# Mutating a minibinder against the flagellar protein FliT

The target is the bacterial flagellar protein FliT: MASGAKLLALYDAILAISQQMREHAQADEWDALVDKELERRQLVAALRTELEIAPSPLNPAEQTQSETTIKAILSLDEETRKLAERWMGELGEKLGSIKTSRRLQNTYLAP

The starting binder: EEEEEEEGSDEEEEREVRRLKRRIRSLAEGMSPDNRDFALELLEEAGNNLEVLKAVSEFVARIFVKEGAEEQPAVFKQ

Predicted structure:
């Protein structure tokens, strides 16, 4: 497989997993979400290796496609991150009522 | 029923406690040093309390996902 095609395939696979992760976050399915993040990290590691071997193997059209895919991934990740942050406040209050560390309260319960 | 409930509950609780601790440690190893230490602190404070471990696991899972969303974009900016 040509280096550019392999890179684009990795971006597409990461996008697909990121979409599933956002869906899991919306459905409050955090165990499934964590499992998908672990899968995504393997793909990102492969991506990092490919970029080290052949940095910038893409022609202009492939570069534009990758940028579009990357923007979609980043948008999905931002949405997933916000969903994670929203629930952390509620969980932190629950943990605080059970007498947990001051670091939990200062780091995650304060705005 | 009483025999089954007591024995099954203790064994199931012990297995779930071990499962949750393993899960929390695994997630922590995938985090930045600061958040890893924080997650392990929460784990230590939870001890063997199943209810607290469940809450810690949910909280740590969200930290793990949040960091993943923040770290992976850095690869794209190289």
């Amino acid at each position: 497989m040509a280096s550019g095609a392999k890179l684009l395939a990795l971006y597409d696979a990461i996008l697909a997993i990121s979409q599933q992760m956002r869906e899991h976050a919306q459905a409050d399915e955090w165990d499934a979400l964590v499992d998908k993040e672990l899968e995504r990290r393997q793909l990102v590691a492969a991506l990092r290796t490919e970029l080290e071997i052949a940095p910038s193997p893409l022609n202009p059209a492939e570069q534009t496609q990758s940028e579009t895919t990357i923007k979609a991934i980043l948008s999905l990740d931002e949405e997933t991150r916000k969903l994670a942050e929203r629930w952390m406040g509620e969980l932190g209050e629950k943990l605080g009522s059970i007498k947990t560390s001051r670091r939990l309260q200062n780091t995650y319960l304060a705005p | 029923e009483e025999e089954e409930e007591e024995e099954g509950s203790d064994e199931e609780e012990e297995r779930e406690v071990r499962r949750l601790k393993r899960r929390i440690r695994s997630l922590a190893e995938g985090m930045s040093p600061d958040n890893r230490d924080f997650a392990l602190e929460l784990l230590e404070e939870a001890g063997n309390n199943l209810e607290v471990l469940k809450a810690v696991s949910e909280f740590v899972a969200r930290i793990f996902v949040k960091e993943g969303a923040e770290e992976q974009p850095a690869v794209f900016k190289q």

All structures and binding effects here are computer predictions, not laboratory measurements.

1. The first mutant was V65I, in the binder's third helix, where valine rested against target W30 and L33. The modelled interaction got stronger, and this mutant became the parent. Isoleucine kept target L33 and reached E37 and A84, so its extra carbon probably filled the site better.

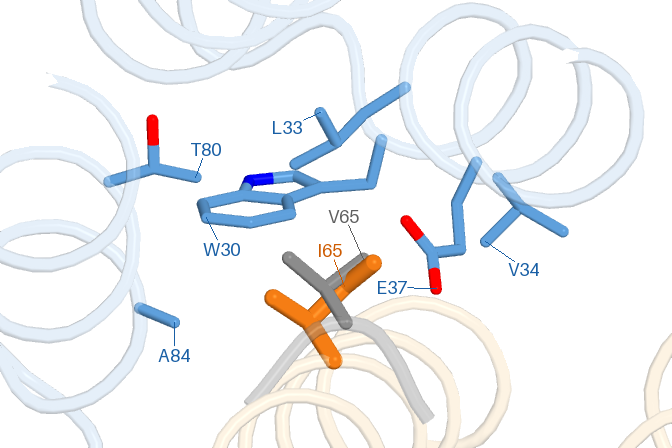
V65I, with the old side chain gray, the new one orange, and target residues including W30, L33, E37 and A84 blue. These views use one predicted model apiece and draw its polar contacts as dashes; the description keeps to bonds found in a majority of the models.

2. F64E+K66E changed a phenylalanine nestled against target V34, E37, L38 and R41, and a lysine salt-bridged to target E85. Predicted affinity fell sharply, and no reliable binding arrangement emerged. Either mutation could be responsible: one put a charge into a partly greasy site, and the other set like charges together.

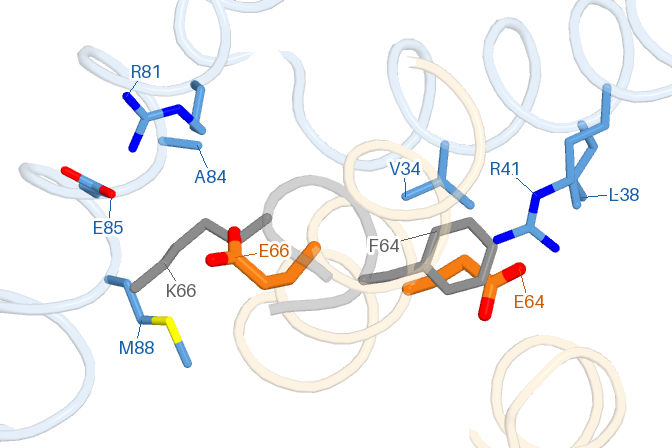
F64E+K66E with target V34, L38, R41 and E85.

3. I63M replaced a third-helix residue that only grazed target M88. The ranking was essentially unchanged, and the parent stayed. Methionine made the same faint contact, suggesting little to choose between these two hydrophobic side chains.

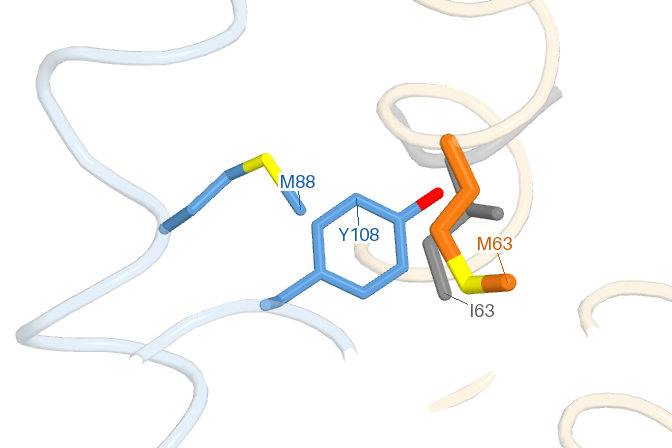
I63M with target M88 and Y108.

4. E41G+E58L removed two glutamates. In the second helix, E41 brushed target R103. In the third, E58 lay against target W30 and L91 and hydrogen-bonded to W30, despite sitting near the like-charged D28. The predicted effect was strongly negative, leaving the binder's placement uncertain. Glycine may have loosened its helix, or the lost hydrogen bond may have mattered.

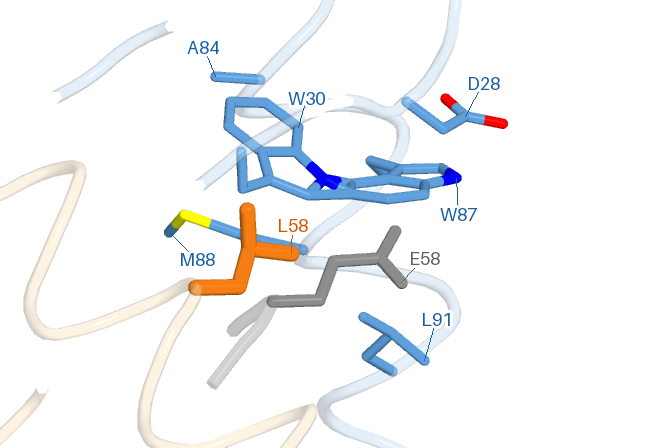
E58L with target D28, W30 and L91.

5. R19Q+A69G altered a first-helix arginine salt-bridged to target D31 and a third-helix alanine just within reach of target R81. This mutant ranked worse. Q19 found no lasting partner, G69 remained marginal, and binder R23 lost its hydrogen bond to the target's D31 backbone and its contact with V34. The missing charge pair and glycine's flexibility are both plausible causes.

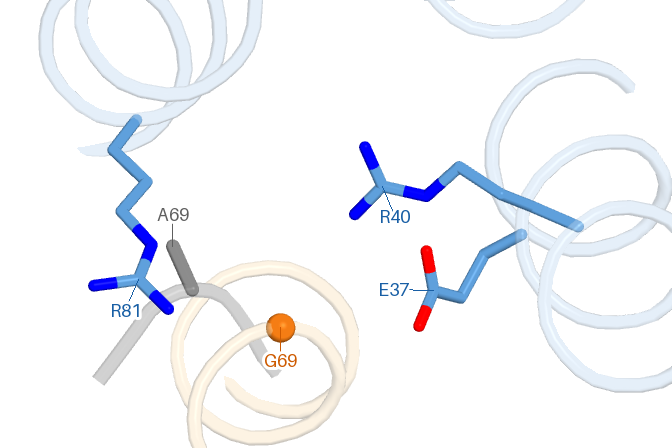
A69G with target E37, R40 and R81.

6. Q72A shortened a glutamine, late in the third helix, that had no consistent contact with the target. The mutation was computed to be unfavorable. Alanine skimmed target R40 and V44, and contacts appeared elsewhere, including one between binder P73 and target L74. These changes do not explain the decline.

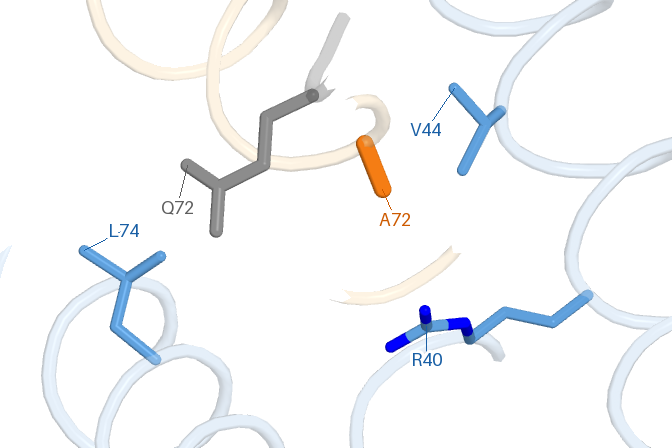
Q72A with target R40, V44 and L74.

7. R62T+K66N replaced two positive residues. R62 formed a salt bridge with target D28, leaned on W30, A84 and M88, and hydrogen-bonded to the backbone of A84 and R86, while K66 paired with target E85. The modelled interaction got weaker. Threonine held on to target W30 and A84, asparagine made only glancing contacts, and the loss of both salt bridges probably contributed.

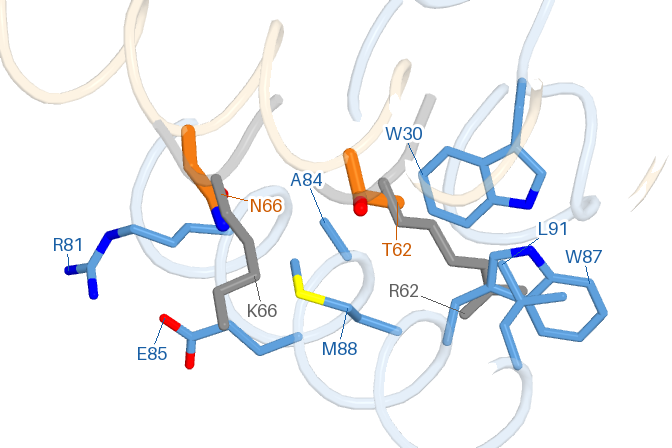
R62T+K66N with target W30, A84, E85 and M88.

8. K66Y changed just the lysine paired with target E85. Predicted affinity fell. Tyrosine lay against target R81 and E85 but could not form a salt bridge, suggesting that positive charge is worth more here than added surface.

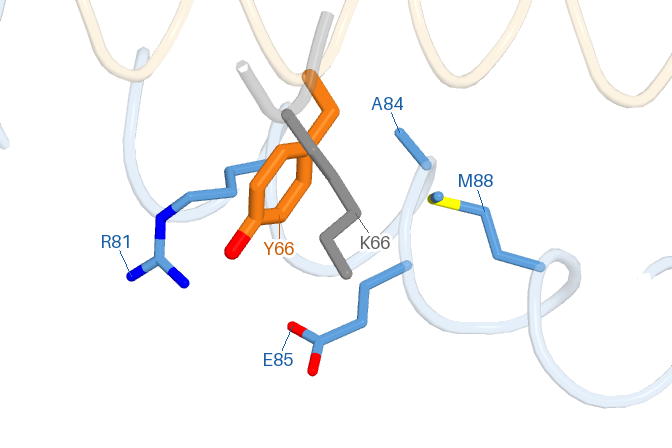
K66Y with target R81 and E85.

9. R62K swapped one positive side chain for another at the position linking target D28, W30, A84, R86 and M88. The predicted effect was negative. Lysine still touched target A84 and M88 but lost W30, the salt bridge and the backbone hydrogen bonds. The site seems to need arginine's flat tip, which can donate hydrogen bonds in several directions, as well as its charge.

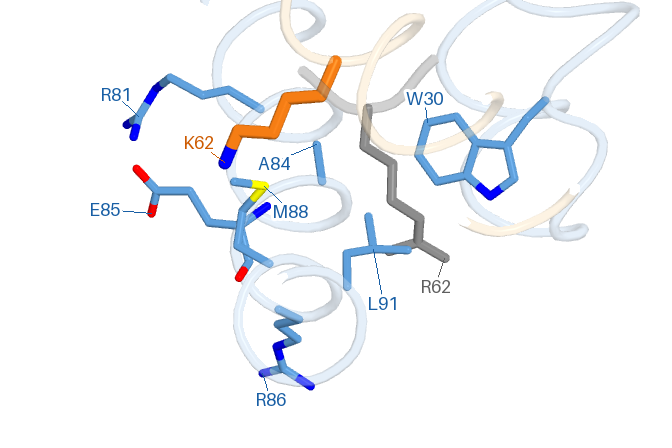
R62K with target W30, A84, R86 and M88.

10. E41R+F59Q+R62A changed the glutamate near target R103, the arginine bridged to target D28, and a third-helix phenylalanine set against target M88, L91, G92 and L95. The combination ranked worse. Binder R41 merely brushed target Y108, Q59 retained only L91 and L95, and A62 touched W87 and M88 without arginine's polar bonds. Losses at either 59 or 62 could account for the result.

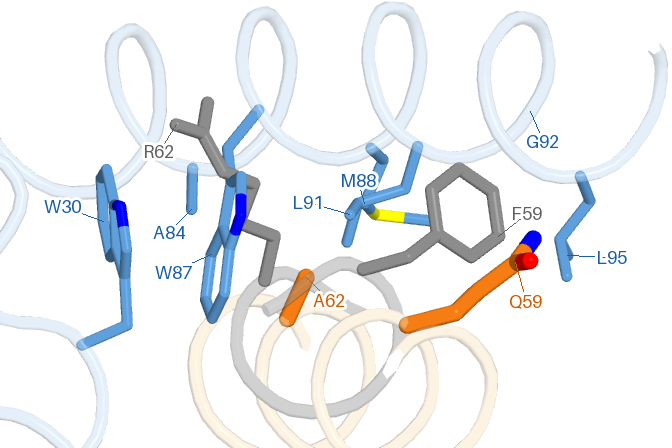
R62A and F59Q with target W87, M88, L91 and L95.

11. F64G+G68A removed the ring lying against target V34, E37, L38 and R41, and added a methyl group to a glycine at the edge of target R41. The pair was computed to be highly unfavorable, and the complex could not be modelled with confidence. Emptying the phenylalanine's site is a likely cause, though alanine's part was not tested separately.

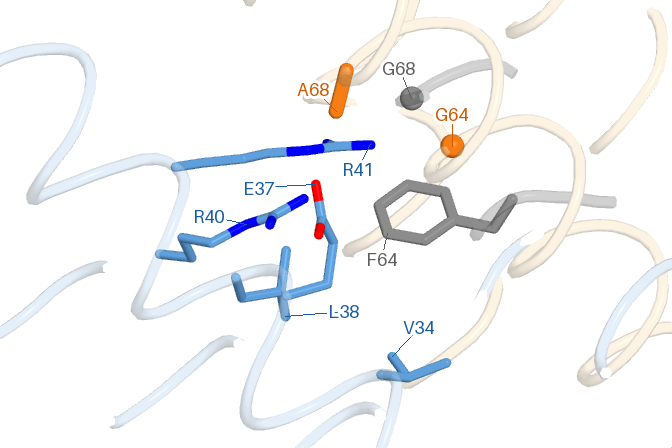
F64G+G68A with target V34, E37, L38 and R41.

12. A61I+F64Q+V75F changed the same phenylalanine, an alanine lightly touching target W30 and V34, and a valine against target V44 and L47. The mutant ranked much worse, without a dependable bound structure. The larger residues may have crowded the interface. However, polar, charged and glycine replacements of F64 had now all accompanied steep declines, pointing toward the ring without isolating it.

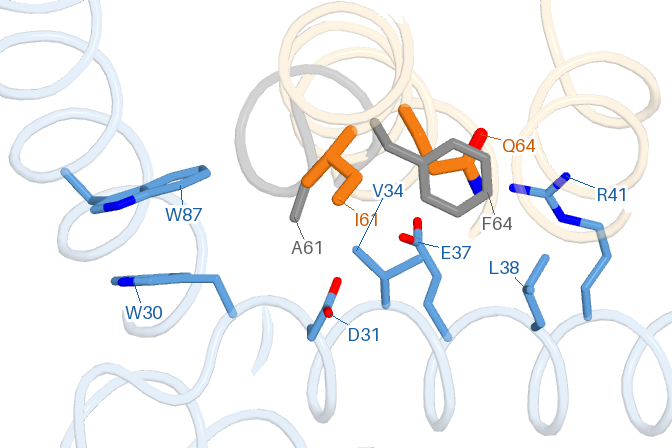
F64Q and A61I with target W30, V34, L38 and R41.

13. E71Q+Q72L changed two third-helix neighbors, neither in sustained contact with the target. Predicted affinity rose, making this the new parent. Q71 remained unengaged, while L72 settled against target L74 and D77, and binder P73 also reached L74. Binder R62 lost its salt bridge to target D28, and R23 its hydrogen bond to D31. Leucine's hydrophobic bulk, which alanine lacked, may have outweighed those losses, though removing E71's charge could also have helped.

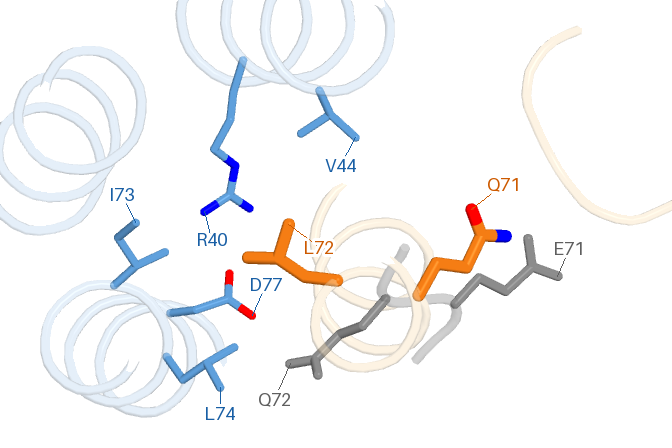
Q72L and E71Q with target V44, L74 and D77.

14. F59Q was tried alone, on a parent whose ring touched target M88, L91, L95, L104 and Y108. The modelled interaction got much weaker. Glutamine kept only target L91 and L95, and binder K66 lost its salt bridge to target E85. A smaller, polar side chain apparently cannot cover this broad hydrophobic patch.

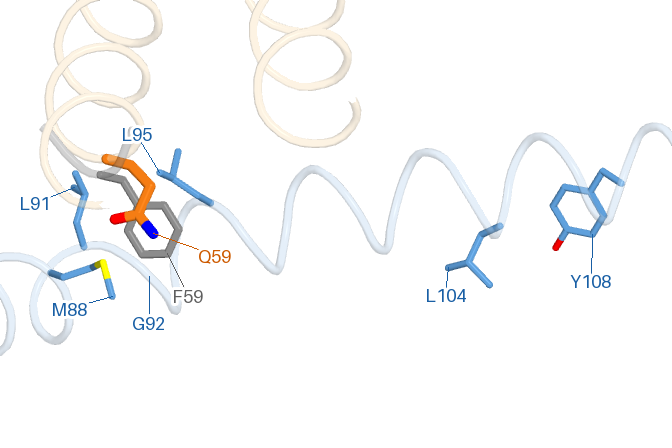
F59Q with target M88, L91, L95, L104 and Y108.

15. E51D+V52A+A69I changed three third-helix residues. E51 had no regular partner, V52 touched target I98, and A69 touched target R81. The predicted effect was positive, and all three were carried forward. D51 stayed free and A52 only grazed target I98, but I69 spread across target D77, T80 and R81, while binder L72 shifted from D77 to V44. Isoleucine's wider coverage is the likeliest, though unconfirmed, explanation.

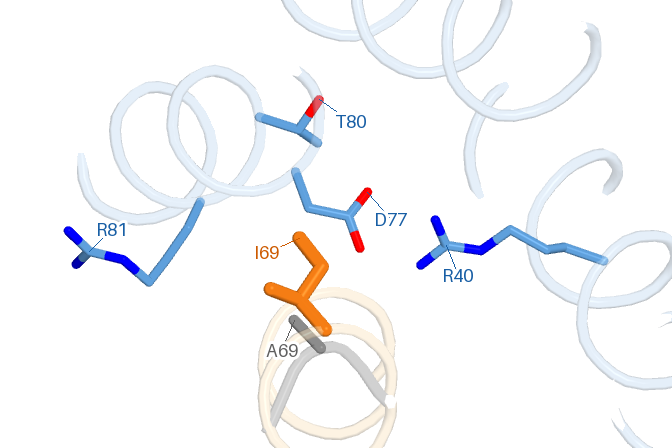
A69I with target D77, T80 and R81.

16. G30L+A61K replaced a first-helix glycine whose backbone hydrogen-bonded to target R41, and the alanine lightly touching target W30 and V34. This mutant ranked better and replaced the parent. L30 kept the backbone bond. K61 lay along target W30 and V34 and formed a salt bridge with D31, although binder R23 lost its bridge to target D35. Lysine probably suits this spot by pairing a greasy stem with a charged tip, but leucine may also have steadied the first helix.

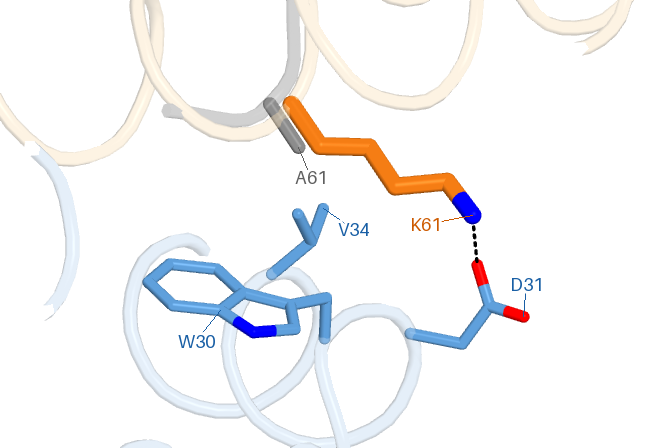
A61K with target W30, D31 and V34.

The best design, which ranked far better than the start and had a confidently predicted interface, carried G30L+E51D+V52A+A61K+V65I+A69I+E71Q+Q72L: EEEEEEEGSDEEEEREVRRLKRRIRSLAELMSPDNRDFALELLEEAGNNLDALKAVSEFVKRIFIKEGIEQLPAVFKQ

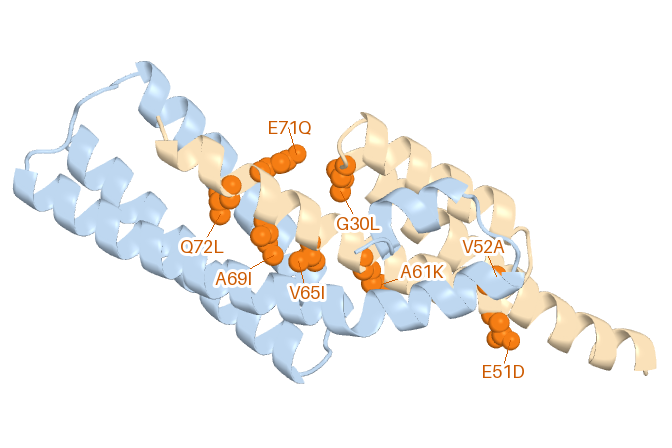
The final complex, with the target pale blue, the binder pale orange and side chains that differ from the start as orange spheres.

The predictions favor a binder whose third helix lays hydrophobic side chains along FliT. The clearest case is F59, against target M88, L91, L95, L104 and Y108. F64, against target V34, L38 and R41, also looks important, though it was never mutated alone. Isoleucine beat valine at 65, beside target L33. Isoleucine at 69 and leucine at 72 were favored in combination with other mutations. Binder F38, against target L104 and Y108, and F76, against target Y11, L47, I70, I73 and L74, also carried the modelled interface but were not tested.

Around these contacts, the predictions favor positive side chains facing the target's acidic residues: arginine specifically at 62 for D28, lysine at 66 for E85 and, less certainly, lysine at 61 for D31. They argue against replacing F59 or F64 with smaller or polar residues, removing the positive charge at 62 or 66, and trimming 72 to alanine. New glycines in the helices also deserve caution, since every mutant that introduced one ranked worse, although each carried another mutation too.